Student: A tryptophan sits on one strand of the phage PVL protein, and I want to know what a nanobody needs to bind the surface around it.

The target, possibly a single domain of the protein, is: MKIVTKKQLNLSQLIEWIWENEIKNISCRRLNRRVFEYVWVNENSDIEFNEDMVFRKDDMFEFEVEEEITENTRFKELVCLDVDDDYCSYKNVSISDFLGDRVRAVYISNDDFTMTLIWHDGKLVG

The starting nanobody is: QVQLVESGGGLVQAGGSLRLSCAASGSISSFLQMGWYRQAPGKQRELVAAIFGLSWTDYADSVKGRFTLSRDNAKNTVYLQMNSLKPEDTAVYYCNVYSGGEYWGQGTQVTVSS

The predicted pose of the binder on its target:
């Protein structure tokens, strides 16, 4: 199953993630600025930006990625809907940690405070 | 090299609507970013709206809820639907894309009369 997620990283984490994973062809928006400012990642995983851009160490960047997930993929946080219609949050878990439990659906939390359904009725969605 | 041609500008009364189009040479599905900037006389060029990623669209605060950015990959065209127009929306609107560099259209004038 592939999902589109939104991530946020500071500059040093972003650069490391791009080069370690050979990330290509994305735009990253700098957060908390009055004007919209971007860093672009080209087809060679090079990082491009406007020549007058000044980076501060507390700058955060937001971007979208496609990710392949399985029932064994571990997440920072999952939200589960149980058979009693209660929502519960769990940290550092995978879907497989709930196999055989009373769970009807599983969601991931996105960095923009939305949730994405990833599993229900015994199957990954999509 | 990417060429951009804007159209759809004009004169409109306050409260009216316009739809701007930006036709691109080449496939817009390969662009890292597409959007619209505007520049009013005596002011700096400012971002109005941009599409980046698969589902993410940015809007300037001054246009949120009134303007909608969309694209049609089959026509290689990006649209800006502008509703509830105000005199302060008067500006030259520029299409902008990022595809191995920044590319700009020639601009289209939007004038909103009171």
């Amino acid at each position: 199953m592939k999902i589109v997620t939104k991530k946020q990283l500071n500059l040093s984490q972003l650069i490391e993630w791009i080069w370690e994973n050979e990330i290509k062809n994305i735009s990253c928006r700098r957060l908390n600025r009055r004007v919209f400012e971007y860093v672009w990642v080209n087809e060679n995983s090079d990082i491009e930006f406007n020549e007058d851009m000044v980076f501060r160490k507390d700058d955060m960047f937001e971007f979208e990625v496609e990710e392949e997930i399985t029932e064994n993929t571990r997440f920072k946080e999952l939200v589960c809907l149980d058979v009693d219609d209660d929502y519960c949050s769990y940290k550092n878990v995978s879907i497989s940690d709930f196999l055989g439990d009373r769970v009807r659906a599983v969601y991931i939390s996105n960095d923009d405070f939305t949730m994405t359904l990833i599993w229900h009725d015994g199957k990954l969605v999509g | 090299q990417v060429q951009l041609v804007e159209s759809g500008g004009g004169l409109v009364q306050a409260g009216g609507s316009l739809r701007l189009s930006c036709a691109a040479s080449g496939s817009i599905s390969s662009f890292l970013q597409m959007g619209w900037y505007r520049q009013a006389p005596g002011k700096q060029r400012e971002l109005v709206a941009a599409i980046f990623g698969l589902s993410w669209t940015d809007y300037a605060d001054s246009v949120k809820g009134r303007f909608t950015l969309s694209r049609d990959n089959a026509k290689n065209t990006v649209y800006l639907q502008m509703n509830s127009l105000k005199p302060e929306d008067t500006a030259v609107y520029y299409c902008n894309v990022y595809s191995g560099g920044e590319y700009w259209g020639q601009g289209t004038q939007v004038t909103v009369s009171s």

Tutor: That is the target's W40, counting sequentially along each chain rather than by an antibody numbering scheme. Every structure and effect on binding here comes from a computational prediction, not a laboratory measurement. Each candidate is made from the best design so far, the parent. The first parent is the starting nanobody, which has no reliable placement on the target.

Student: Which direction does affinity move with E102L, in the binder's CDR3?

Tutor: Nowhere much, in the prediction. Leucine removes a negative charge, but the nanobody still has no clear position, and the parent stays.

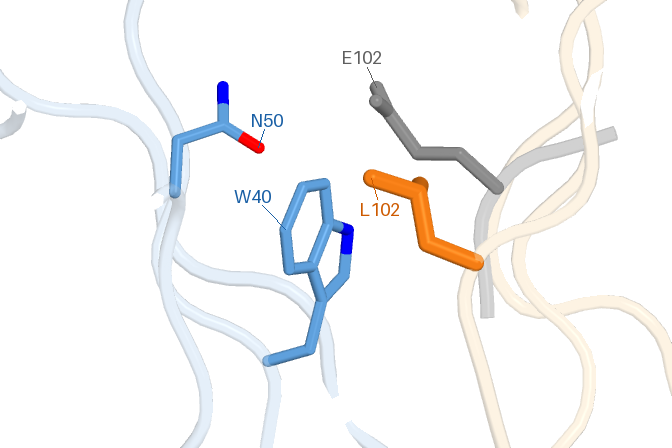
E102L near target W40 and N50, with the old side chain gray, the new one orange and target residues blue. Each close-up shows one of several predicted models, with close polar atoms joined by dashes; the discussion ignores those that don't recur across predictions.

Student: Can you tell me how binding shifts, if at all, with L32R/Q33A/L54E?

Tutor: It is predicted to shift downward. Leucines in CDR1 and CDR2 become charged, and a CDR1 glutamine shrinks. Losing nonpolar surface may hurt, but there are no dependable contacts to confirm that.

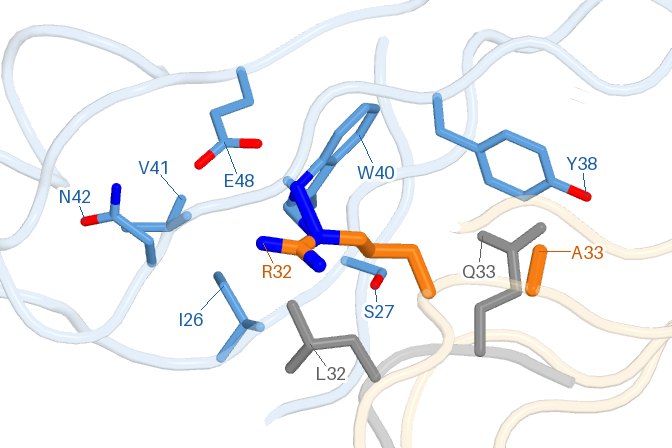
L32R/Q33A with target residues including S27, Y38 and W40.

Student: Is L32A/D58G/Y98E likely to harm binding?

Tutor: Yes, the prediction is unfavorable. CDR1 loses bulk, CDR2 loses an acid, and CDR3 trades a ring for an acid. With the placement uncertain, none can be singled out.

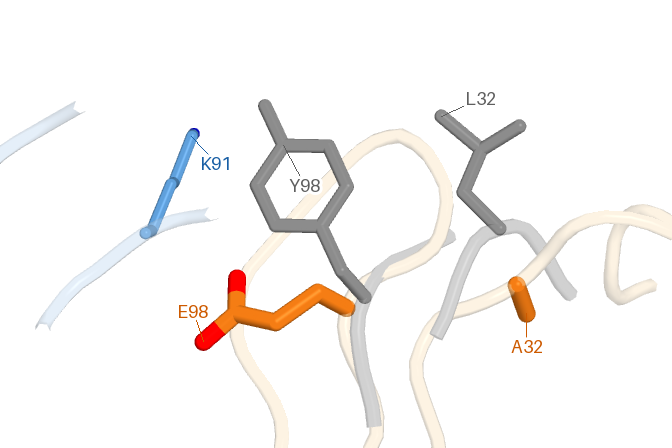
L32A/Y98E near target K91, with the old binder laid onto the new pose.

Student: Which way does affinity go with L32I/L54I/Y98I?

Tutor: It is expected to stay about level. Putting a branched, nonpolar isoleucine in each CDR leaves the docking unresolved, and the edits are dropped.

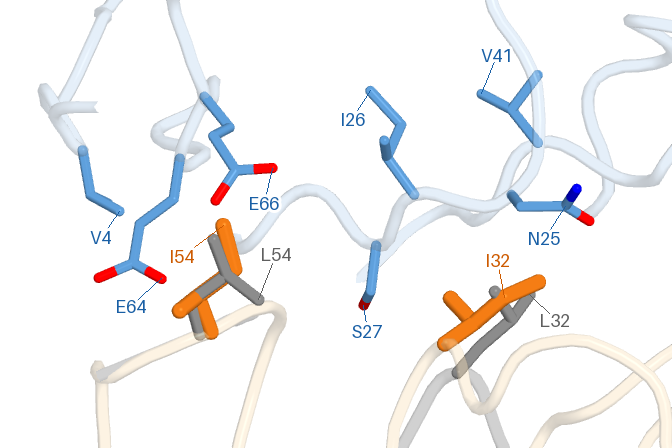
L32I/L54I with target residues including V4, I26 and E64.

Student: How does binding shift, if at all, with D58G alone?

Tutor: Downward, as modelled. Glycine removes a carboxylate and may loosen the CDR2 backbone. Either could matter, though no trustworthy pose shows which.

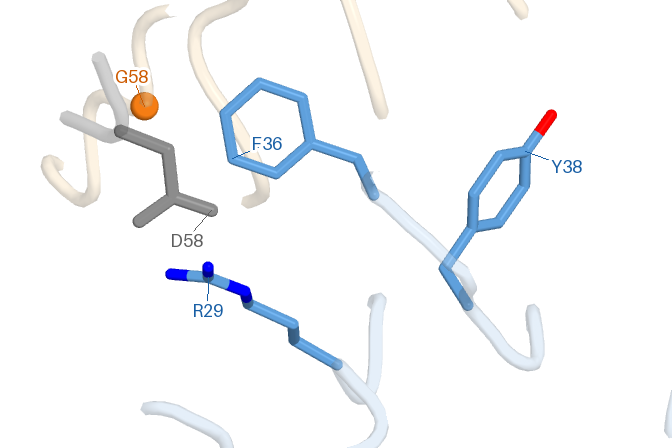
D58G beside target R29, F36 and Y38.

Student: Is L54F/D58F/Y59W likely to be harmful?

Tutor: Yes, weaker binding is predicted. These edits load CDR2 with large rings without settling its position. The binder's D58 is lost again, which may contribute.

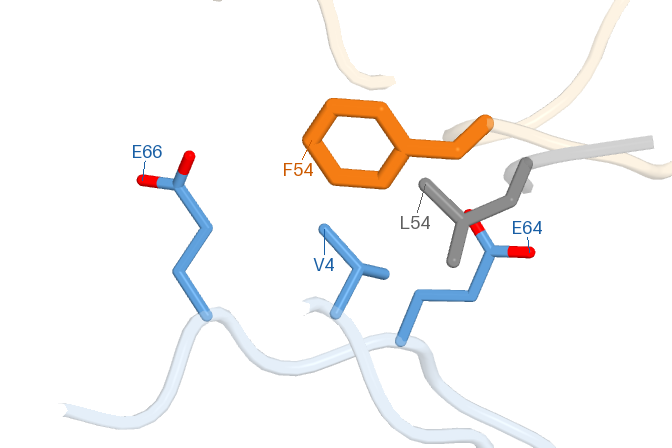
L54F near target V4, E64 and E66, with the old binder laid onto the new pose.

Student: Where does affinity move with W56D, in CDR2?

Tutor: Computed affinity stays roughly put, so the parent does too. The aspartate does get a defined position, forming a salt bridge with target K6. It also rests against target E64 and near E62, so repulsion between acids may cancel the gain.

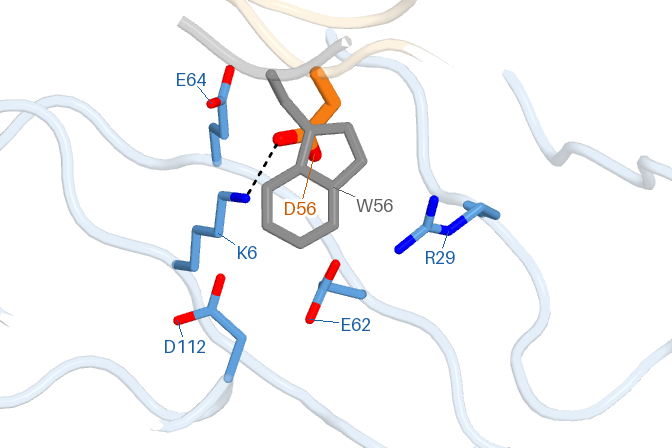
W56D with target residues including K6, E62 and E64.

Student: Does binding shift with L32V/F52N/S55N?

Tutor: It shifts downward in the prediction. CDR1 gets a shorter nonpolar side chain, and CDR2 gains two polar amides, one replacing a ring. The complex is too uncertain to explain the loss.

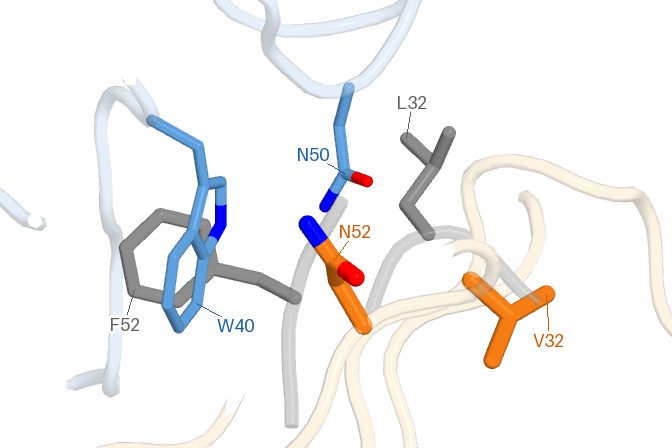
L32V/F52N near target W40 and N50, with the old binder laid onto the new pose.

Student: Is Y59V likely to hurt?

Tutor: No, it is predicted to be neutral. This CDR2 position loses its ring and hydroxyl, and the binding mode remains undefined.

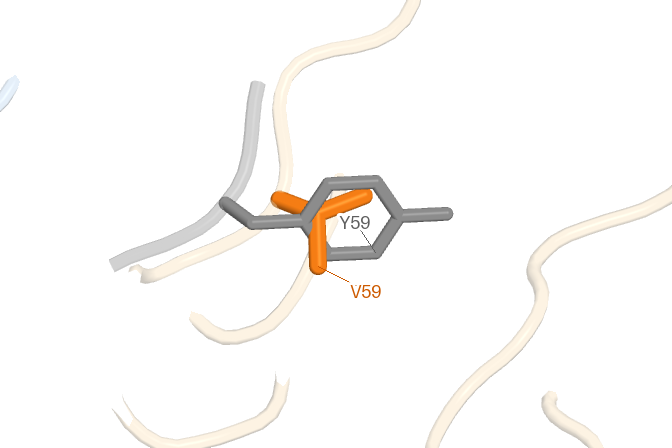
Y59V, with no target residue close enough to draw.

Student: Which direction does affinity take with Y59F?

Tutor: Neither, as computed. Only the hydroxyl goes, and again no firm pose emerges. The parent, still the starting sequence, seems to depend little on this tyrosine.

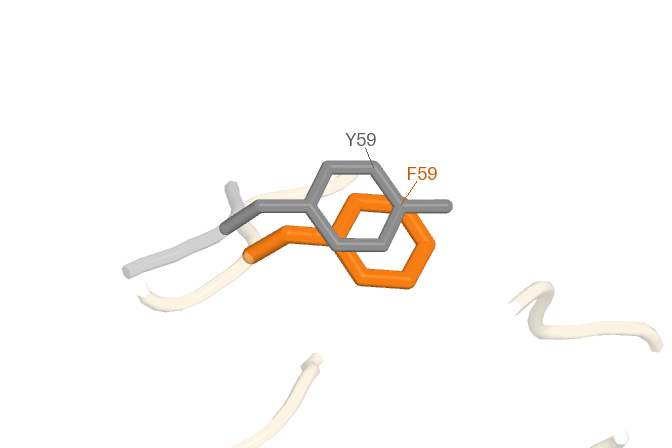
Y59F, with no target residue within drawing range.

Student: Can you say how binding shifts with F52W?

Tutor: No real shift is predicted. A larger ring at this CDR2 position leaves the placement in doubt, and the edit is not kept.

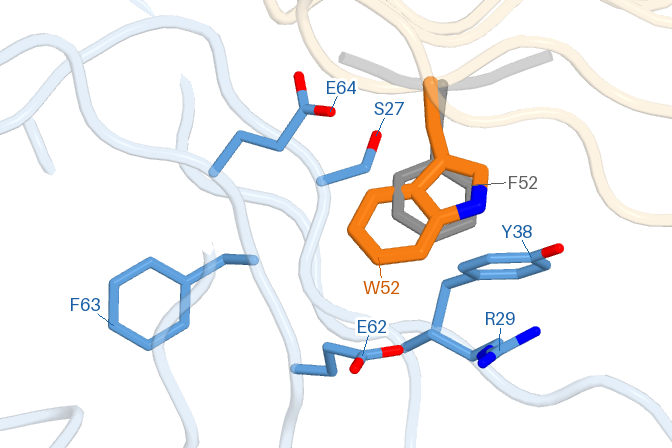
F52W with target residues including S27, R29 and Y38.

Student: Is F52V likely to be harmful?

Tutor: No, it is predicted to be beneficial, and this candidate becomes the parent. The nanobody now has a defined pose, with V52 against target Y38. I infer that a compact, nonpolar side chain fits there, whereas phenylalanine and tryptophan are too bulky. Asparagine may be too polar, though it comes only with other edits.

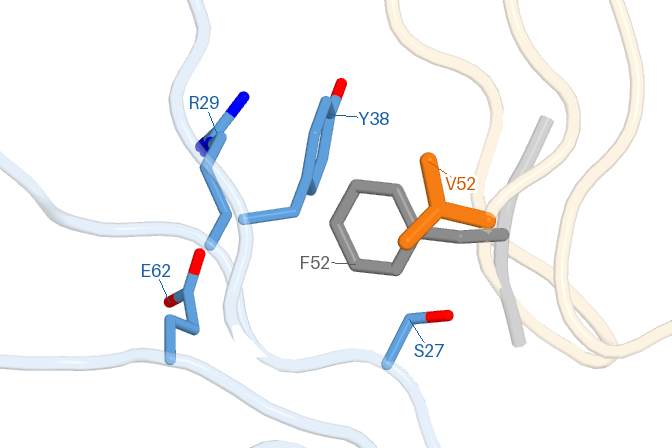
F52V beside target S27, R29, Y38 and E62.

Student: Which way does affinity move with Q33F/W56M/Y98R?

Tutor: Upward, by prediction, and all three edits carry forward. In CDR1, Q33 hydrogen-bonds to target S27 and W40 and touches Y38; F33 gives up those bonds and lies against both rings. In CDR2, M56 keeps the tryptophan's contacts with target R29, E62 and E64 but loses K6 and F63. In CDR3, R98 stays on target W40 and replaces a hydrogen bond to E48 with a salt bridge.

Elsewhere, binder L32 reaches target W40, binder L54 meets target E64, and binder T57 gains a backbone hydrogen bond to target R29, which binder D58 stops touching. Better coverage of the rings and charge pairing could both help, but the credit cannot be divided.

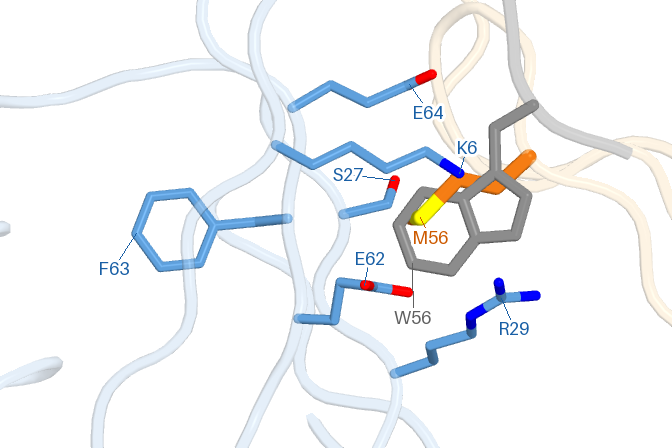
W56M with target residues including K6, R29, E62 and E64.

Student: How does binding shift, if at all, with L54I/S99Y/G100N?

Tutor: It holds about steady in the model, so the parent stays. I54 keeps the leucine's contacts with target V4 and E64 but loses E66. In CDR3, where the old residues make no lasting contact, Y99 grazes target E43 and N100 hydrogen-bonds to it. Binder L47 and M56 also reach target Y38 and K6, respectively. Extra contacts need not make a better design.

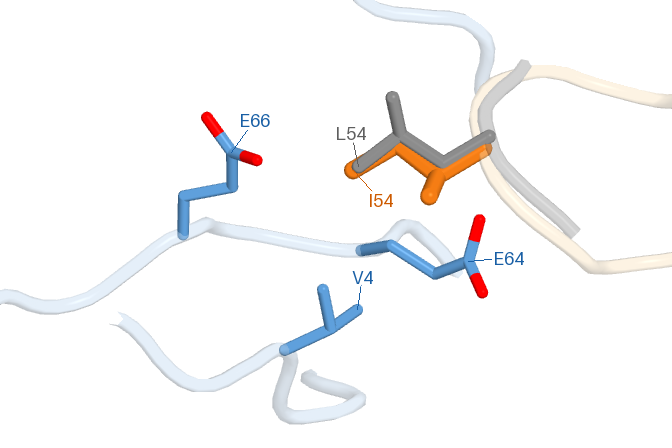
L54I beside target V4, E64 and E66.

Student: Is L32W/F33L/M56Q likely to harm binding?

Tutor: Yes, and the predicted loss is large. W32 keeps the leucine's contacts and adds a hydrogen bond to target N25, while L33 still meets target Y38 and W40. Q56 retains a backbone hydrogen bond but loses methionine's packing against target R29, E62 and E64. Binder L54 also stops packing against E64, and binder T57 loses its bond to R29. A loosened CDR2 is a plausible cause, though the CDR1 edits may share the blame.

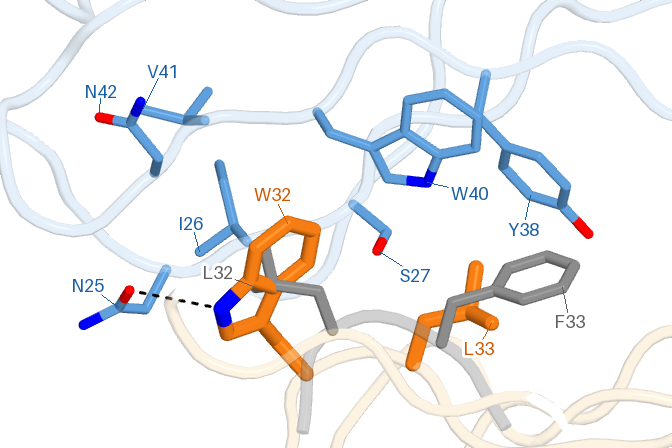
L32W/F33L with target residues including N25, Y38 and W40.

Student: Where does affinity go with F33A/L54I/M56W?

Tutor: Downward, as computed. A33 still touches target W40 but no longer reaches Y38, and I54 loses target E66. W56 adds target F63 but loses the backbone bond to E64. At target R29, binder D58 gains contact while binder T57 loses its bond. Uncovering Y38 may be the cost, but no candidate isolates it.

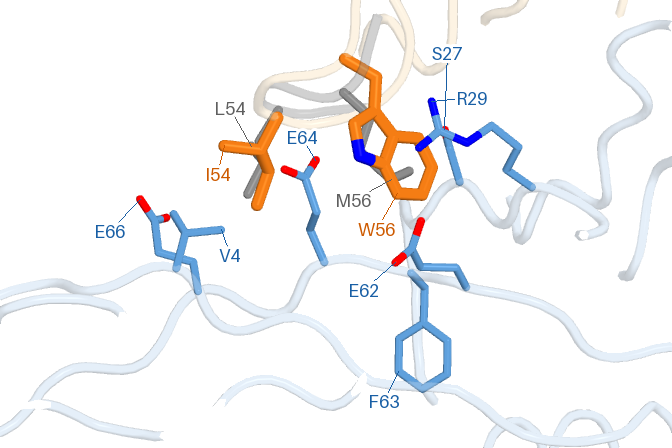
M56W/L54I with target residues including V4, R29, F63 and E64.

Student: Could you tell me how binding shifts with R98E?

Tutor: It is expected to shift downward, so arginine stays. Glutamate loses both the packing against target W40 and the salt bridge with target E48, leaving two negative charges close together. Repulsion and lost packing probably both contribute.

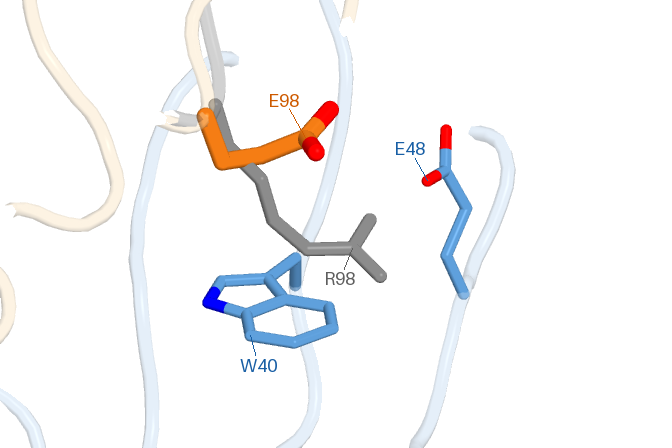
R98E beside target W40 and E48.

Student: Is F33I/M34I/L54I likely to be harmful?

Tutor: No, a benefit is predicted, and this becomes the parent. I33 keeps contact with target Y38 and W40, I54 holds target V4 and E64 without E66, and CDR1 position 34 has no stable target contact before or after. Binder A50 now meets target F36 and Y38, and binder V52 reaches target S27.

The gain comes despite losing the backbone bond from M56 to target E64 and the salt bridge from R98 to target E48. The smaller residue at 33 may let its neighbors settle closer, or I34 may act from within the nanobody; the edits cannot be separated.

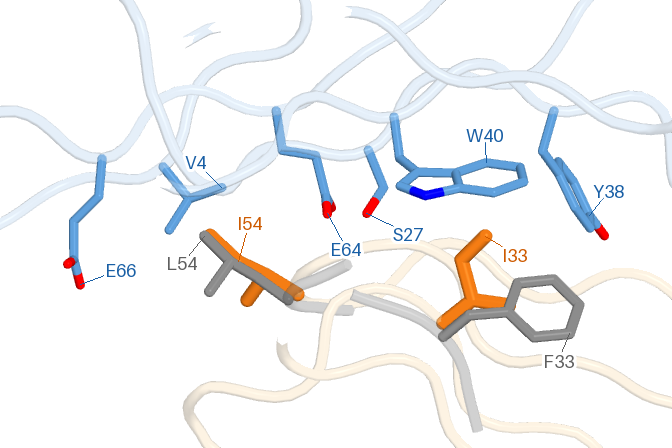
L54I/F33I with target residues including V4, Y38, W40 and E64.

Student: Which direction does affinity move with I54R/S55D/R98V?

Tutor: Steeply downward in the prediction, and the nanobody no longer docks convincingly. In the parent, I54 lies against target V4 and E64, S55 hydrogen-bonds to that glutamate, and R98 rests on target W40. The edits would put a charge by the valine, an acid by the glutamate and a short side chain by the tryptophan. Any of these could contribute.

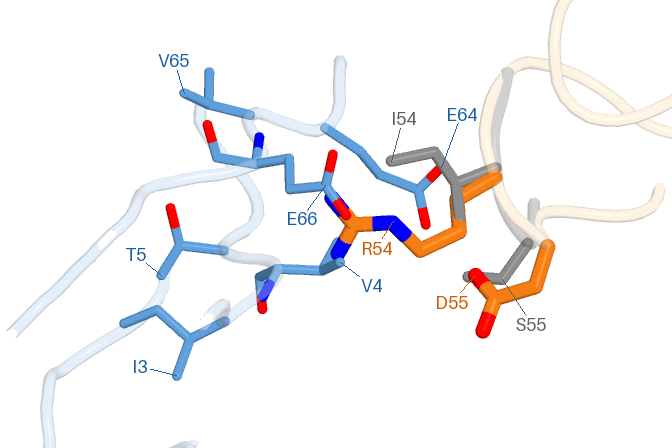
I54R/S55D near target residues including V4, E64 and E66, with the variant laid onto the parent's pose.

Student: Which design is best overall?

Tutor: The one carrying Q33I/M34I/F52V/L54I/W56M/Y98R. It is predicted to bind far better than the start, with moderate confidence in its interface.

Its sequence is: QVQLVESGGGLVQAGGSLRLSCAASGSISSFLIIGWYRQAPGKQRELVAAIVGISMTDYADSVKGRFTLSRDNAKNTVYLQMNSLKPEDTAVYYCNVRSGGEYWGQGTQVTVSS

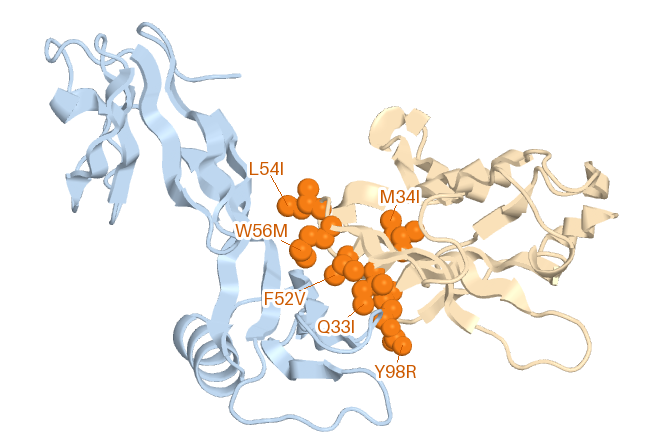
The whole final complex, with the target pale blue, the binder pale orange and side chains that differ from the start as orange spheres.

Student: So what does this target want from a binder?

Tutor: The predictions favor nonpolar cover for the target's F36, Y38 and W40. The clearest case is a compact valine at binder position 52, against Y38. Binder L32 and I33 cover W40, with I33 also on Y38, while A50 and framework residues L47 and A60 meet F36. At binder position 98, arginine lies on W40 and is preferred to an acid, which would face target E48.

They also favor a CDR2 that combines packing with hydrogen bonds: an aliphatic residue at 54 against target V4, serine at 55 bonded to target E64, and methionine at 56 across target R29 and E62 to E64. Backbone bonds tie binder 54 and 55 to E64, and binder 57 to R29. Aspartate at 58 looks worth keeping, since it forms a salt bridge with target R29 and a hydrogen bond with Y38.

The predictions count against large rings at 52, glycine at 58 and glutamate at 98. Less certainly, because these edits come in groups, they disfavor alanine at 33, a charge at 54, an acid at 55 and glutamine at 56.